# Minibinder interface with a DUF6471 domain-containing protein

The target is a DUF6471 domain-containing protein from the Bacteroidota/Chlorobiota group.

Target sequence: MENWNNKAKRLLKSELIKRGITNSDLALLLNRKGIEETKASIDSKISRGSFSASFFLQCLSVIGCNKITIEDYQTNYLLVAEPETIYEKTTNEK

Starting binder: GKITSKEWFYLVMRVASERLAEILASGEPYSDEEILEELRSAARNSPEIKEAASPRQAERYDDVVDILHEDYLDEKAERAAQ

Predicted structure:
């Protein structure tokens, strides 16, 4: 239970960071869609990782996230980096 | 060159992950706190990250490092339970 809360927390945080979206930005985006949230409430929900599936989906929707990968960070950090992201998309490598 | 927030995220993760791998491979006795400090230092002092990151991105490097470190702590605890 607690381990899965941590995984959910890190998954949502990573998608926000990848898009340059702060929790304050997220609150604004949610409110624009009629979903009442404050930065303080978002901070608490994300920090605990026990947010509802519907809240998670609302967040993904408003930040434009169309798909996610449920990552086992245990495996991912042992791989160091995703190959397509680092060497194919950010450099002039063939 | 300037990079996107997604590219920056994976760059920071890669730099911190490489430092973590070095520490683990060294066999030297690092405490969990010392590891976190090493990962943060690696990210803060990386010329590659400094050259690529905007000021806004630089304000958030700890957020990325903390994701990796928390994952490491969970993994370590999971292994100890096996």
């Amino acid at each position: 239970m607690e381990n899965w809360n941590n995984k959910a927390k890190r998954l949502l945080k990573s998608e926000l960071i990848k898009r340059g979206i702060t929790n304050s930005d997220l609150a604004l985006l949610l409110n624009r869609k009629g979903i009442e949230e404050t930065k303080a409430s978002i901070d608490s929900k994300i920090s605990r990782g026990s947010f509802s599936a519907s809240f998670f989906l609302q967040c993904l929707s408003v930040i434009g996230c169309n798909k996610i990968t449920i990552e086992d960070y245990q495996t991912n950090y042992l791989l160091v980096a995703e190959p397509e992201t680092i060497y194919e998309k950010t450099t002039n490598e063939k | 060159g300037k990079i996107t927030s997604k590219e920056w995220f994976y760059l920071v993760m890669r730099v911190a992950s490489e430092r973590l791998a070095e520490i683990l491979a060294s066999g030297e006795p690092y405490s969990d706190e010392e590891i976190l400090e090493e990962l943060r230092s690696a990210a803060r002092n990386s010329p590659e990250i400094k050259e690529a990151a905007s000021p806004r991105q630089a304000e958030r490097y700890d957020d990325v490092v903390d994701i990796l470190h928390e994952d490491y702590l969970d993994e370590k605890a999971e292994r100890a339970a096996q």

All structures and binding effects here are computed, and only experiments could confirm them.

## Helix 1 and the target's Lys18 patch

The first mutant changes Phe9 to Leu, Tyr10 to Trp and Arg14 to Gly in binder helix 1. Phe9 rests against target Ser14, Ile17 and Lys18, Tyr10 hydrogen-bonds to that lysine, and Arg14 meets target Ala81 and Ile86. The mutant scores far below the start, which remains the working design. It cannot be reliably placed on the target. Lost packing and a helix-loosening glycine may both contribute.

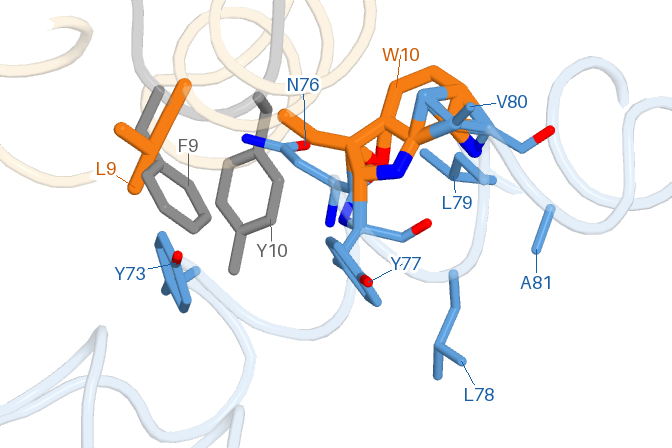
Phe9 to Leu and Tyr10 to Trp, with old side chains in gray, new ones in orange, and target residues including Tyr73, Tyr77 and Val80 in blue. Throughout, dashed lines are the polar contacts of just the one model drawn; a bond that most other predictions lack is treated as absent in the text.

Next come Ser5 to Asn, Lys6 to Glu and, in helix 4, Arg60 to Asp. Ser5 grazes the target, Lys6 shares a backbone hydrogen bond with target Lys18 near target Lys89, and Arg60 contacts target Ile17 and the backbone of target Ile21. The swaps are predicted to strengthen binding, and all enter the working design. Asn5 now meets target Lys18 and Glu6 keeps the backbone bond, though Asp60 has no stable contact and binder Arg56 loses its salt bridge. Added negative charge probably suits this lysine-rich surface.

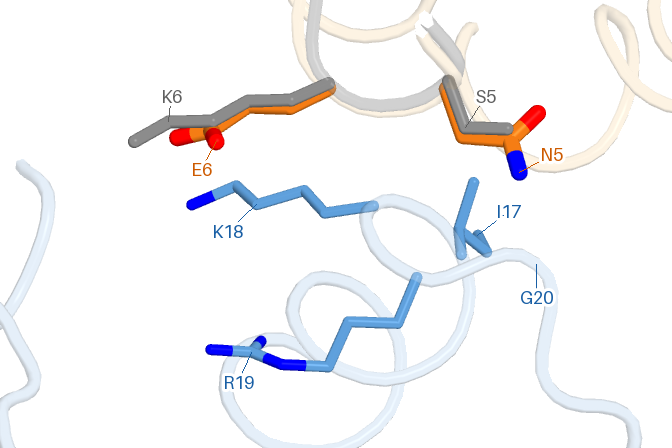
Ser5 to Asn and Lys6 to Glu beside target Ile17 through Gly20, with the old binder overlaid on the new pose.

Phe9 to Asp and Tyr72 to Met replace binder rings that lie against the Lys18 patch and target Tyr77, respectively. Predicted binding weakens sharply, and no dependable binding mode emerges. Burying a charge beside target Ile17 is a plausible cost, although either swap could be responsible.

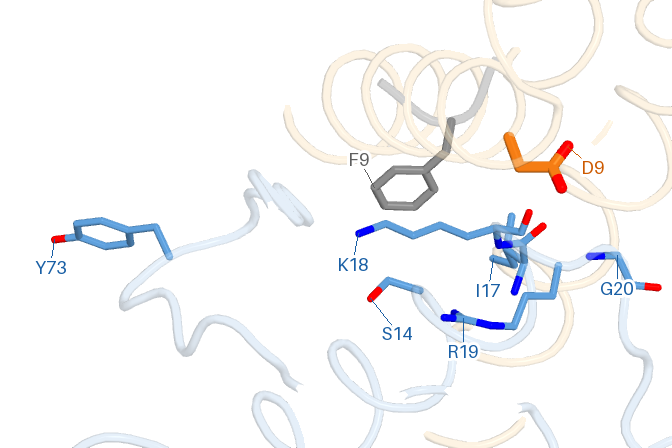
Phe9 to Asp with target Ser14, Ile17 and Lys18.

## Helix 4 and the target's Arg10 and Tyr77

Another mutant combines Val64 to Trp, Leu68 to Val and Asp74 to Glu. Val64 skims target Ile17, Leu68 leans on target Tyr77, and Asp74 engages target Asn3, Asn6 and Arg10. It scores far below the working design. Its placement is too uncertain to assign contacts, but tryptophan may crowd the interface while the shorter valine leaves a gap.

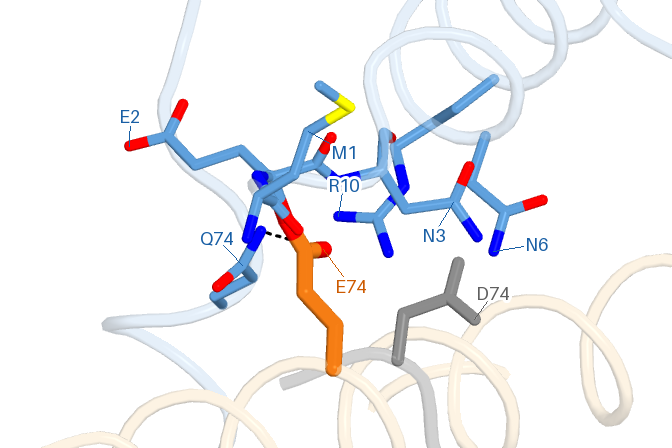
Asp74 to Glu with target Asn3, Asn6 and Arg10.

Ile67 to Tyr is paired with Glu78 to Gln. Ile67 nestles among target Arg10, Lys13, Ser14 and Tyr73, whereas Glu78 only brushes target Asn3. The pair is predicted to weaken binding greatly. Tyr67 hydrogen-bonds to the backbone of target Arg10 and salt bridges form elsewhere, but the binder shifts and its Glu6 loses the backbone bond. The ring may be too large for the site.

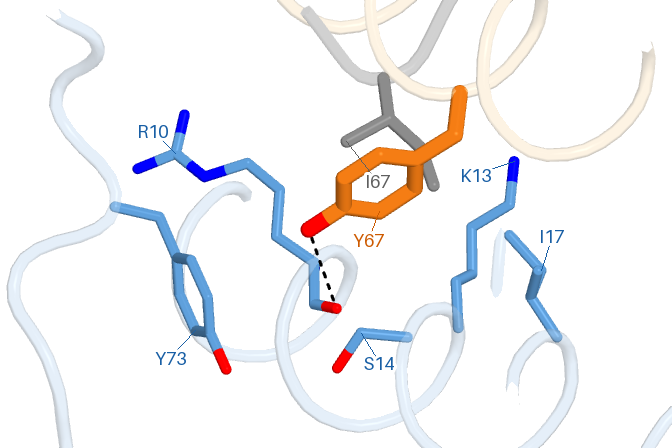
Ile67 to Tyr among target Arg10, Lys13, Ser14, Ile17 and Tyr73.

Ala21 to Gly removes a methyl group touching target Tyr77, and Asp74 to Glu lengthens an acid paired with target Arg10. This mutant scores above the working design and replaces it. Gly21 makes only faint contact, Glu74 adds a salt bridge to target Lys7, and binder Glu70 gains one to target Arg10. These bridges look favorable, but the gain cannot be assigned to either swap.

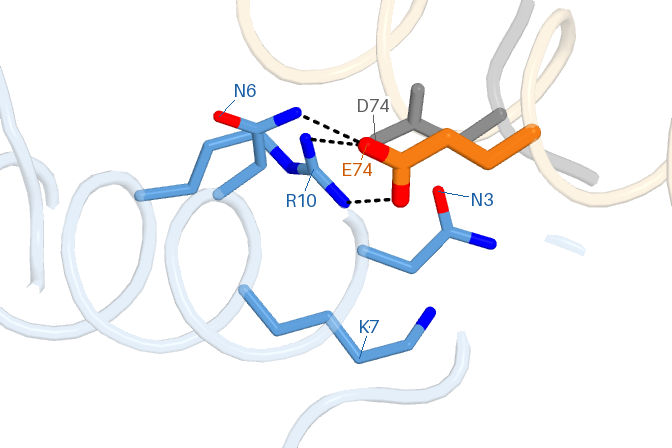
Asp74 to Glu with target Asn3, Asn6, Lys7 and Arg10.

Glu70 to Asp and Asp71 to Gln alter binder acids that both pair with target Arg10, with Glu70 also reaching target Lys9. The result scores far below the working design. Asp70 keeps its salt bridges, while neutral Gln71 merely lies against target Arg10 and Tyr73. The missing charge at binder position 71 may matter, as may the reduced packing at 70.

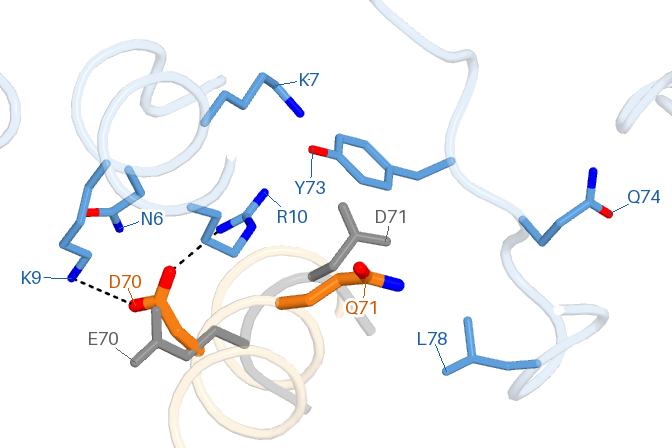
Glu70 to Asp and Asp71 to Gln near target Lys9, Arg10 and Tyr73.

The next swaps are Leu24 to Met and Glu75 to Leu. Leu24 touches target Tyr77 and Ala81, and Glu75 touches target Gln74. Together they markedly weaken predicted binding. Met24 retains only target Ala81, Leu75 moves to target Leu78, and binder Ser17 leaves target Asn76. A poorer fit around target Tyr77 could explain the drop.

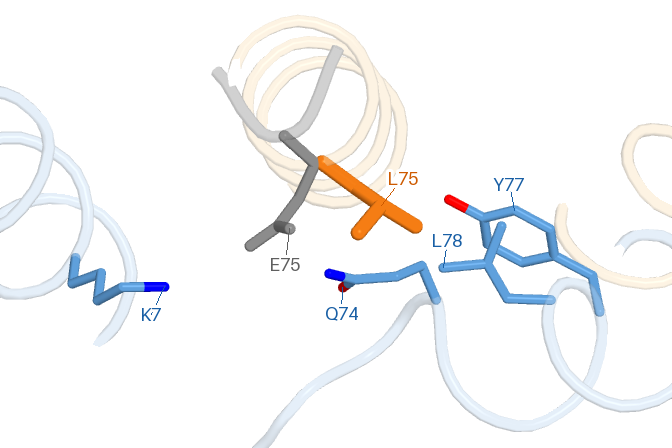
Glu75 to Leu with target Gln74, Tyr77 and Leu78.

## Around target Ile17 and the charged flank

Trp8 to Met changes a single binder residue that only grazes target Ile17. The swap is predicted to strengthen binding and is carried forward. Met8 is just as peripheral, though binder Asp60 now touches target Ile17. The smaller side chain may let the helices settle, but the contacts do not clearly explain the gain.

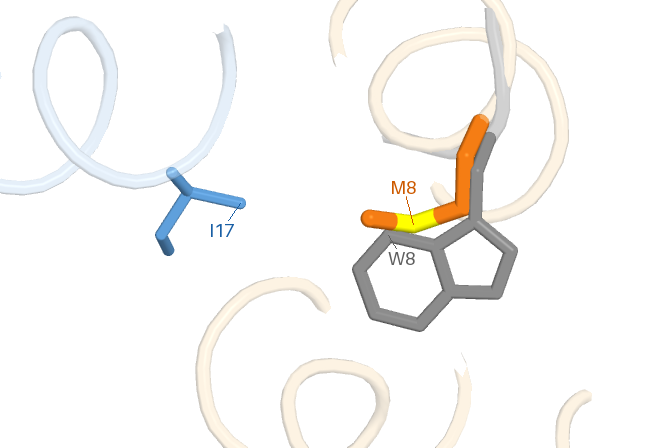
Trp8 to Met beside target Ile17.

Asn5 to Arg and Glu6 to Asp follow. Asn5 lies against target Lys18 and Arg19, and Glu6 holds the backbone bond to that lysine. This mutant scores far below the working design, with no trustworthy bound arrangement. Arginine may be repelled by the basic patch, and aspartate may distort the start of the helix.

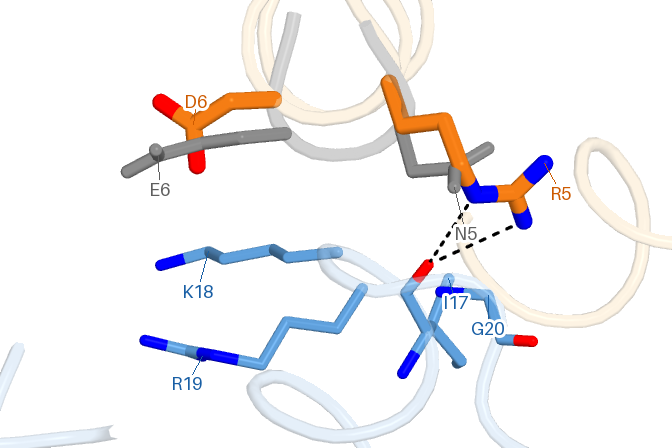
Asn5 to Arg and Glu6 to Asp near target Lys18 and Arg19.

Glu70 to Tyr and Glu74 to Arg replace binder acids that between them bridge to target Lys7, Lys9 and Arg10. Binding is predicted to weaken. Tyr70 rests on target Asn6 and Arg10, while Arg74 finds new partners in target Glu2 and Asp72. Those pairings seem to repay only part of the loss.

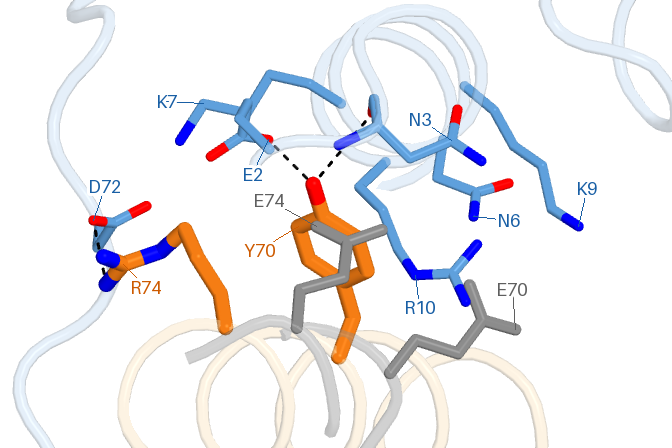
Glu70 to Tyr and Glu74 to Arg with target Glu2, Asn6, Arg10 and Asp72.

Phe9 to Leu is now tested alone, removing the ring from target Ser14, Ile17 and Lys18. It scores far below the working design. Leu9 fails to reach that lysine, the binder shifts, and its Glu6 and Tyr10 lose their hydrogen bonds there. The broad ring appears to hold its neighbors in register, which hydrophobicity alone does not achieve.

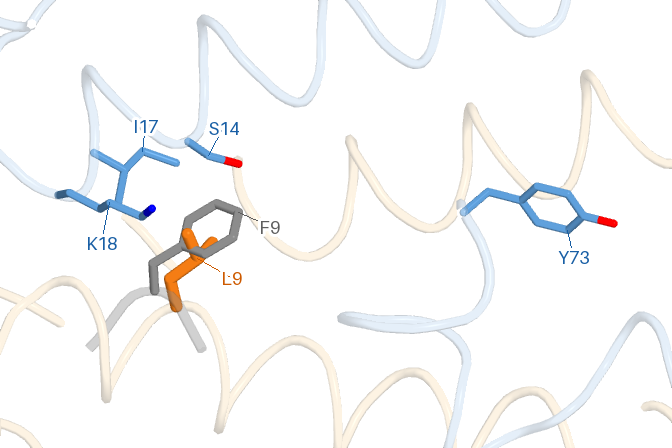
Phe9 to Leu with target Ser14, Ile17, Lys18 and Tyr73.

A helix 4 mutant carries Asp60 to Leu, Asp63 to Phe and Glu70 to Trp. Asp60 touches target Ile17, Asp63 skims target Lys13 and Ile17, and Glu70 pairs with target Lys9 and Arg10. Predicted binding is much weaker. Both new rings meet target Lys13 and Leu60 makes little contact, while the binder moves and loses its Glu6 backbone bond. Trading acids for hydrophobic bulk probably suits this basic face poorly.

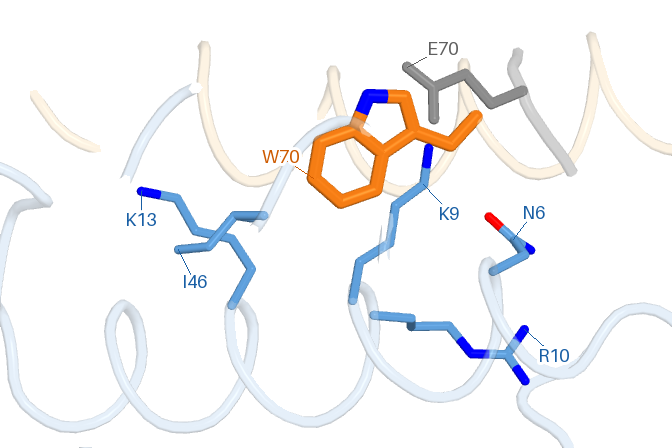
Glu70 to Trp near target Lys9, Arg10 and Lys13.

## The target's tyrosines and the interface rims

Met13 to Tyr puts a ring where the binder's flexible methionine meets target Tyr73. The mutant scores far below the working design. Tyr13 finds no lasting contact, and binder Tyr10 and Ser17 separate from target Glu71 and Asn76. A rigid ring probably cannot fit the space methionine fills.

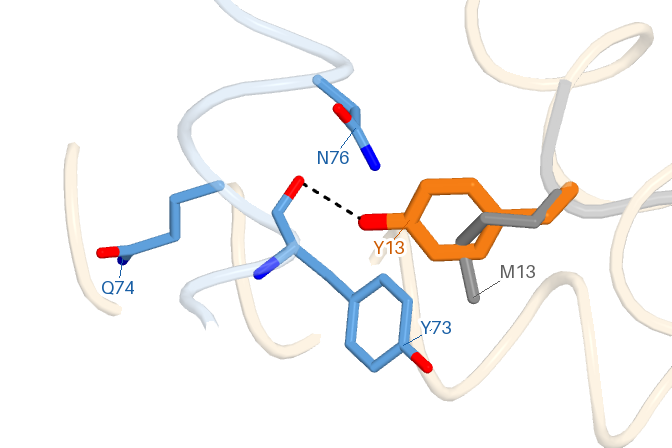
Met13 to Tyr with target Tyr73, Gln74 and Asn76.

Glu74 to Asp reverses an earlier swap, shortening the acid that reaches target Asn3, Asn6, Lys7 and Arg10. Predicted binding is essentially unchanged, and the working design keeps Glu74. Asp74 holds target Asn6 and Arg10, but the bridge to target Lys7 disappears, as does that from binder Glu70 to target Arg10. Those extra bridges apparently add little here.

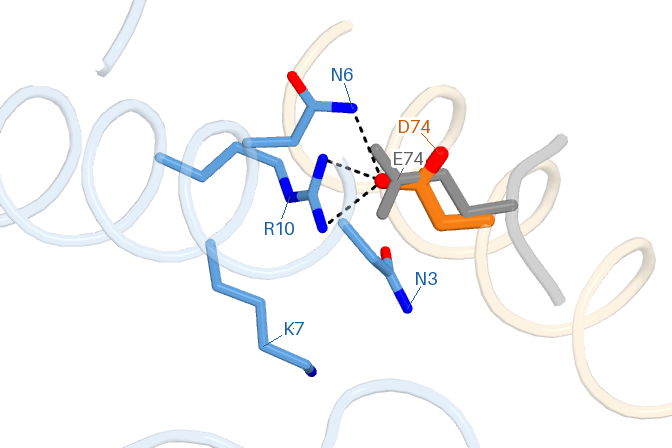
Glu74 to Asp with target Asn3, Asn6, Lys7 and Arg10.

Glu6 to Asp, Leu20 to Phe and Glu22 to Ile come together in helix 1. Glu6 bonds to the backbone of target Lys18, Leu20 sits against target Tyr77, and Glu22 brushes target Val80. The combination is predicted to weaken binding substantially. Asp6 loses the backbone bond, Phe20 stays on the tyrosine, and Ile22 has no steady partner. Aspartate's weaker helix preference would fit both mutants carrying Asp6, but neither isolates it.

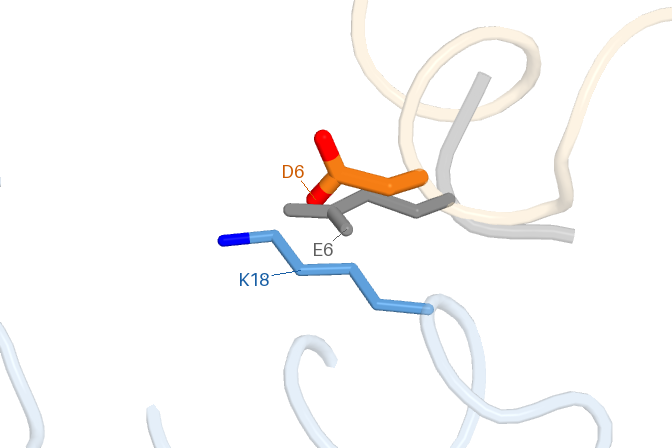
Glu6 to Asp beside target Lys18.

## The whole interface

The best design carries Ser5 to Asn, Lys6 to Glu, Trp8 to Met, Ala21 to Gly, Arg60 to Asp and Asp74 to Glu. It scores far above the start, with a confidently predicted interface.

Final binder: GKITNEEMFYLVMRVASERLGEILASGEPYSDEEILEELRSAARNSPEIKEAASPRQAEDYDDVVDILHEDYLEEKAERAAQ

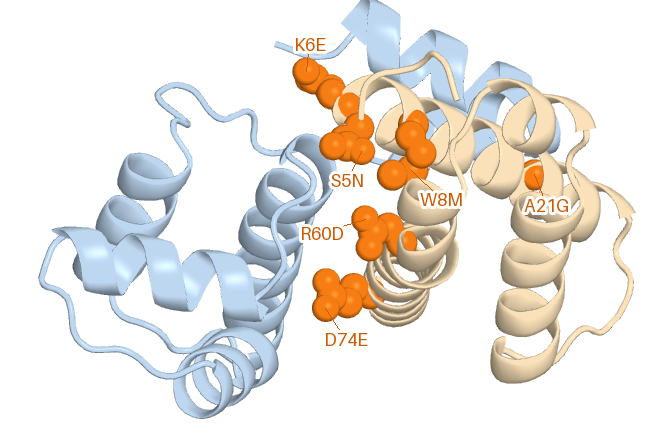
The final complex, with the target pale blue, the binder pale orange and side chains that differ from the start as orange spheres.

In binder helix 1, the predictions favor Phe9 against target Ser14, Ile17 and Lys18, flexible Met13 against target Tyr73, and Met over Trp at position 8. Single swaps support each choice. Combined swaps suggest keeping neutral, polar Asn5, acidic Glu6 and hydrogen-bonding Tyr10 around target Lys18.

Also on combined evidence, the predictions favor aliphatic side chains at binder Val64 and Ile67, and binder leucines 20, 24 and 68 around target Tyr77. Acids at binder positions 70, 71 and 74 complement the basic patch around target Arg10, with either Asp or Glu serving at 74. The changes to avoid are shrinking or charging binder Phe9, placing rings at 13, 64 or 67, and stripping the acids from helix 4. New contacts do not rescue the mutants that shift the binder and break its backbone bond to target Lys18.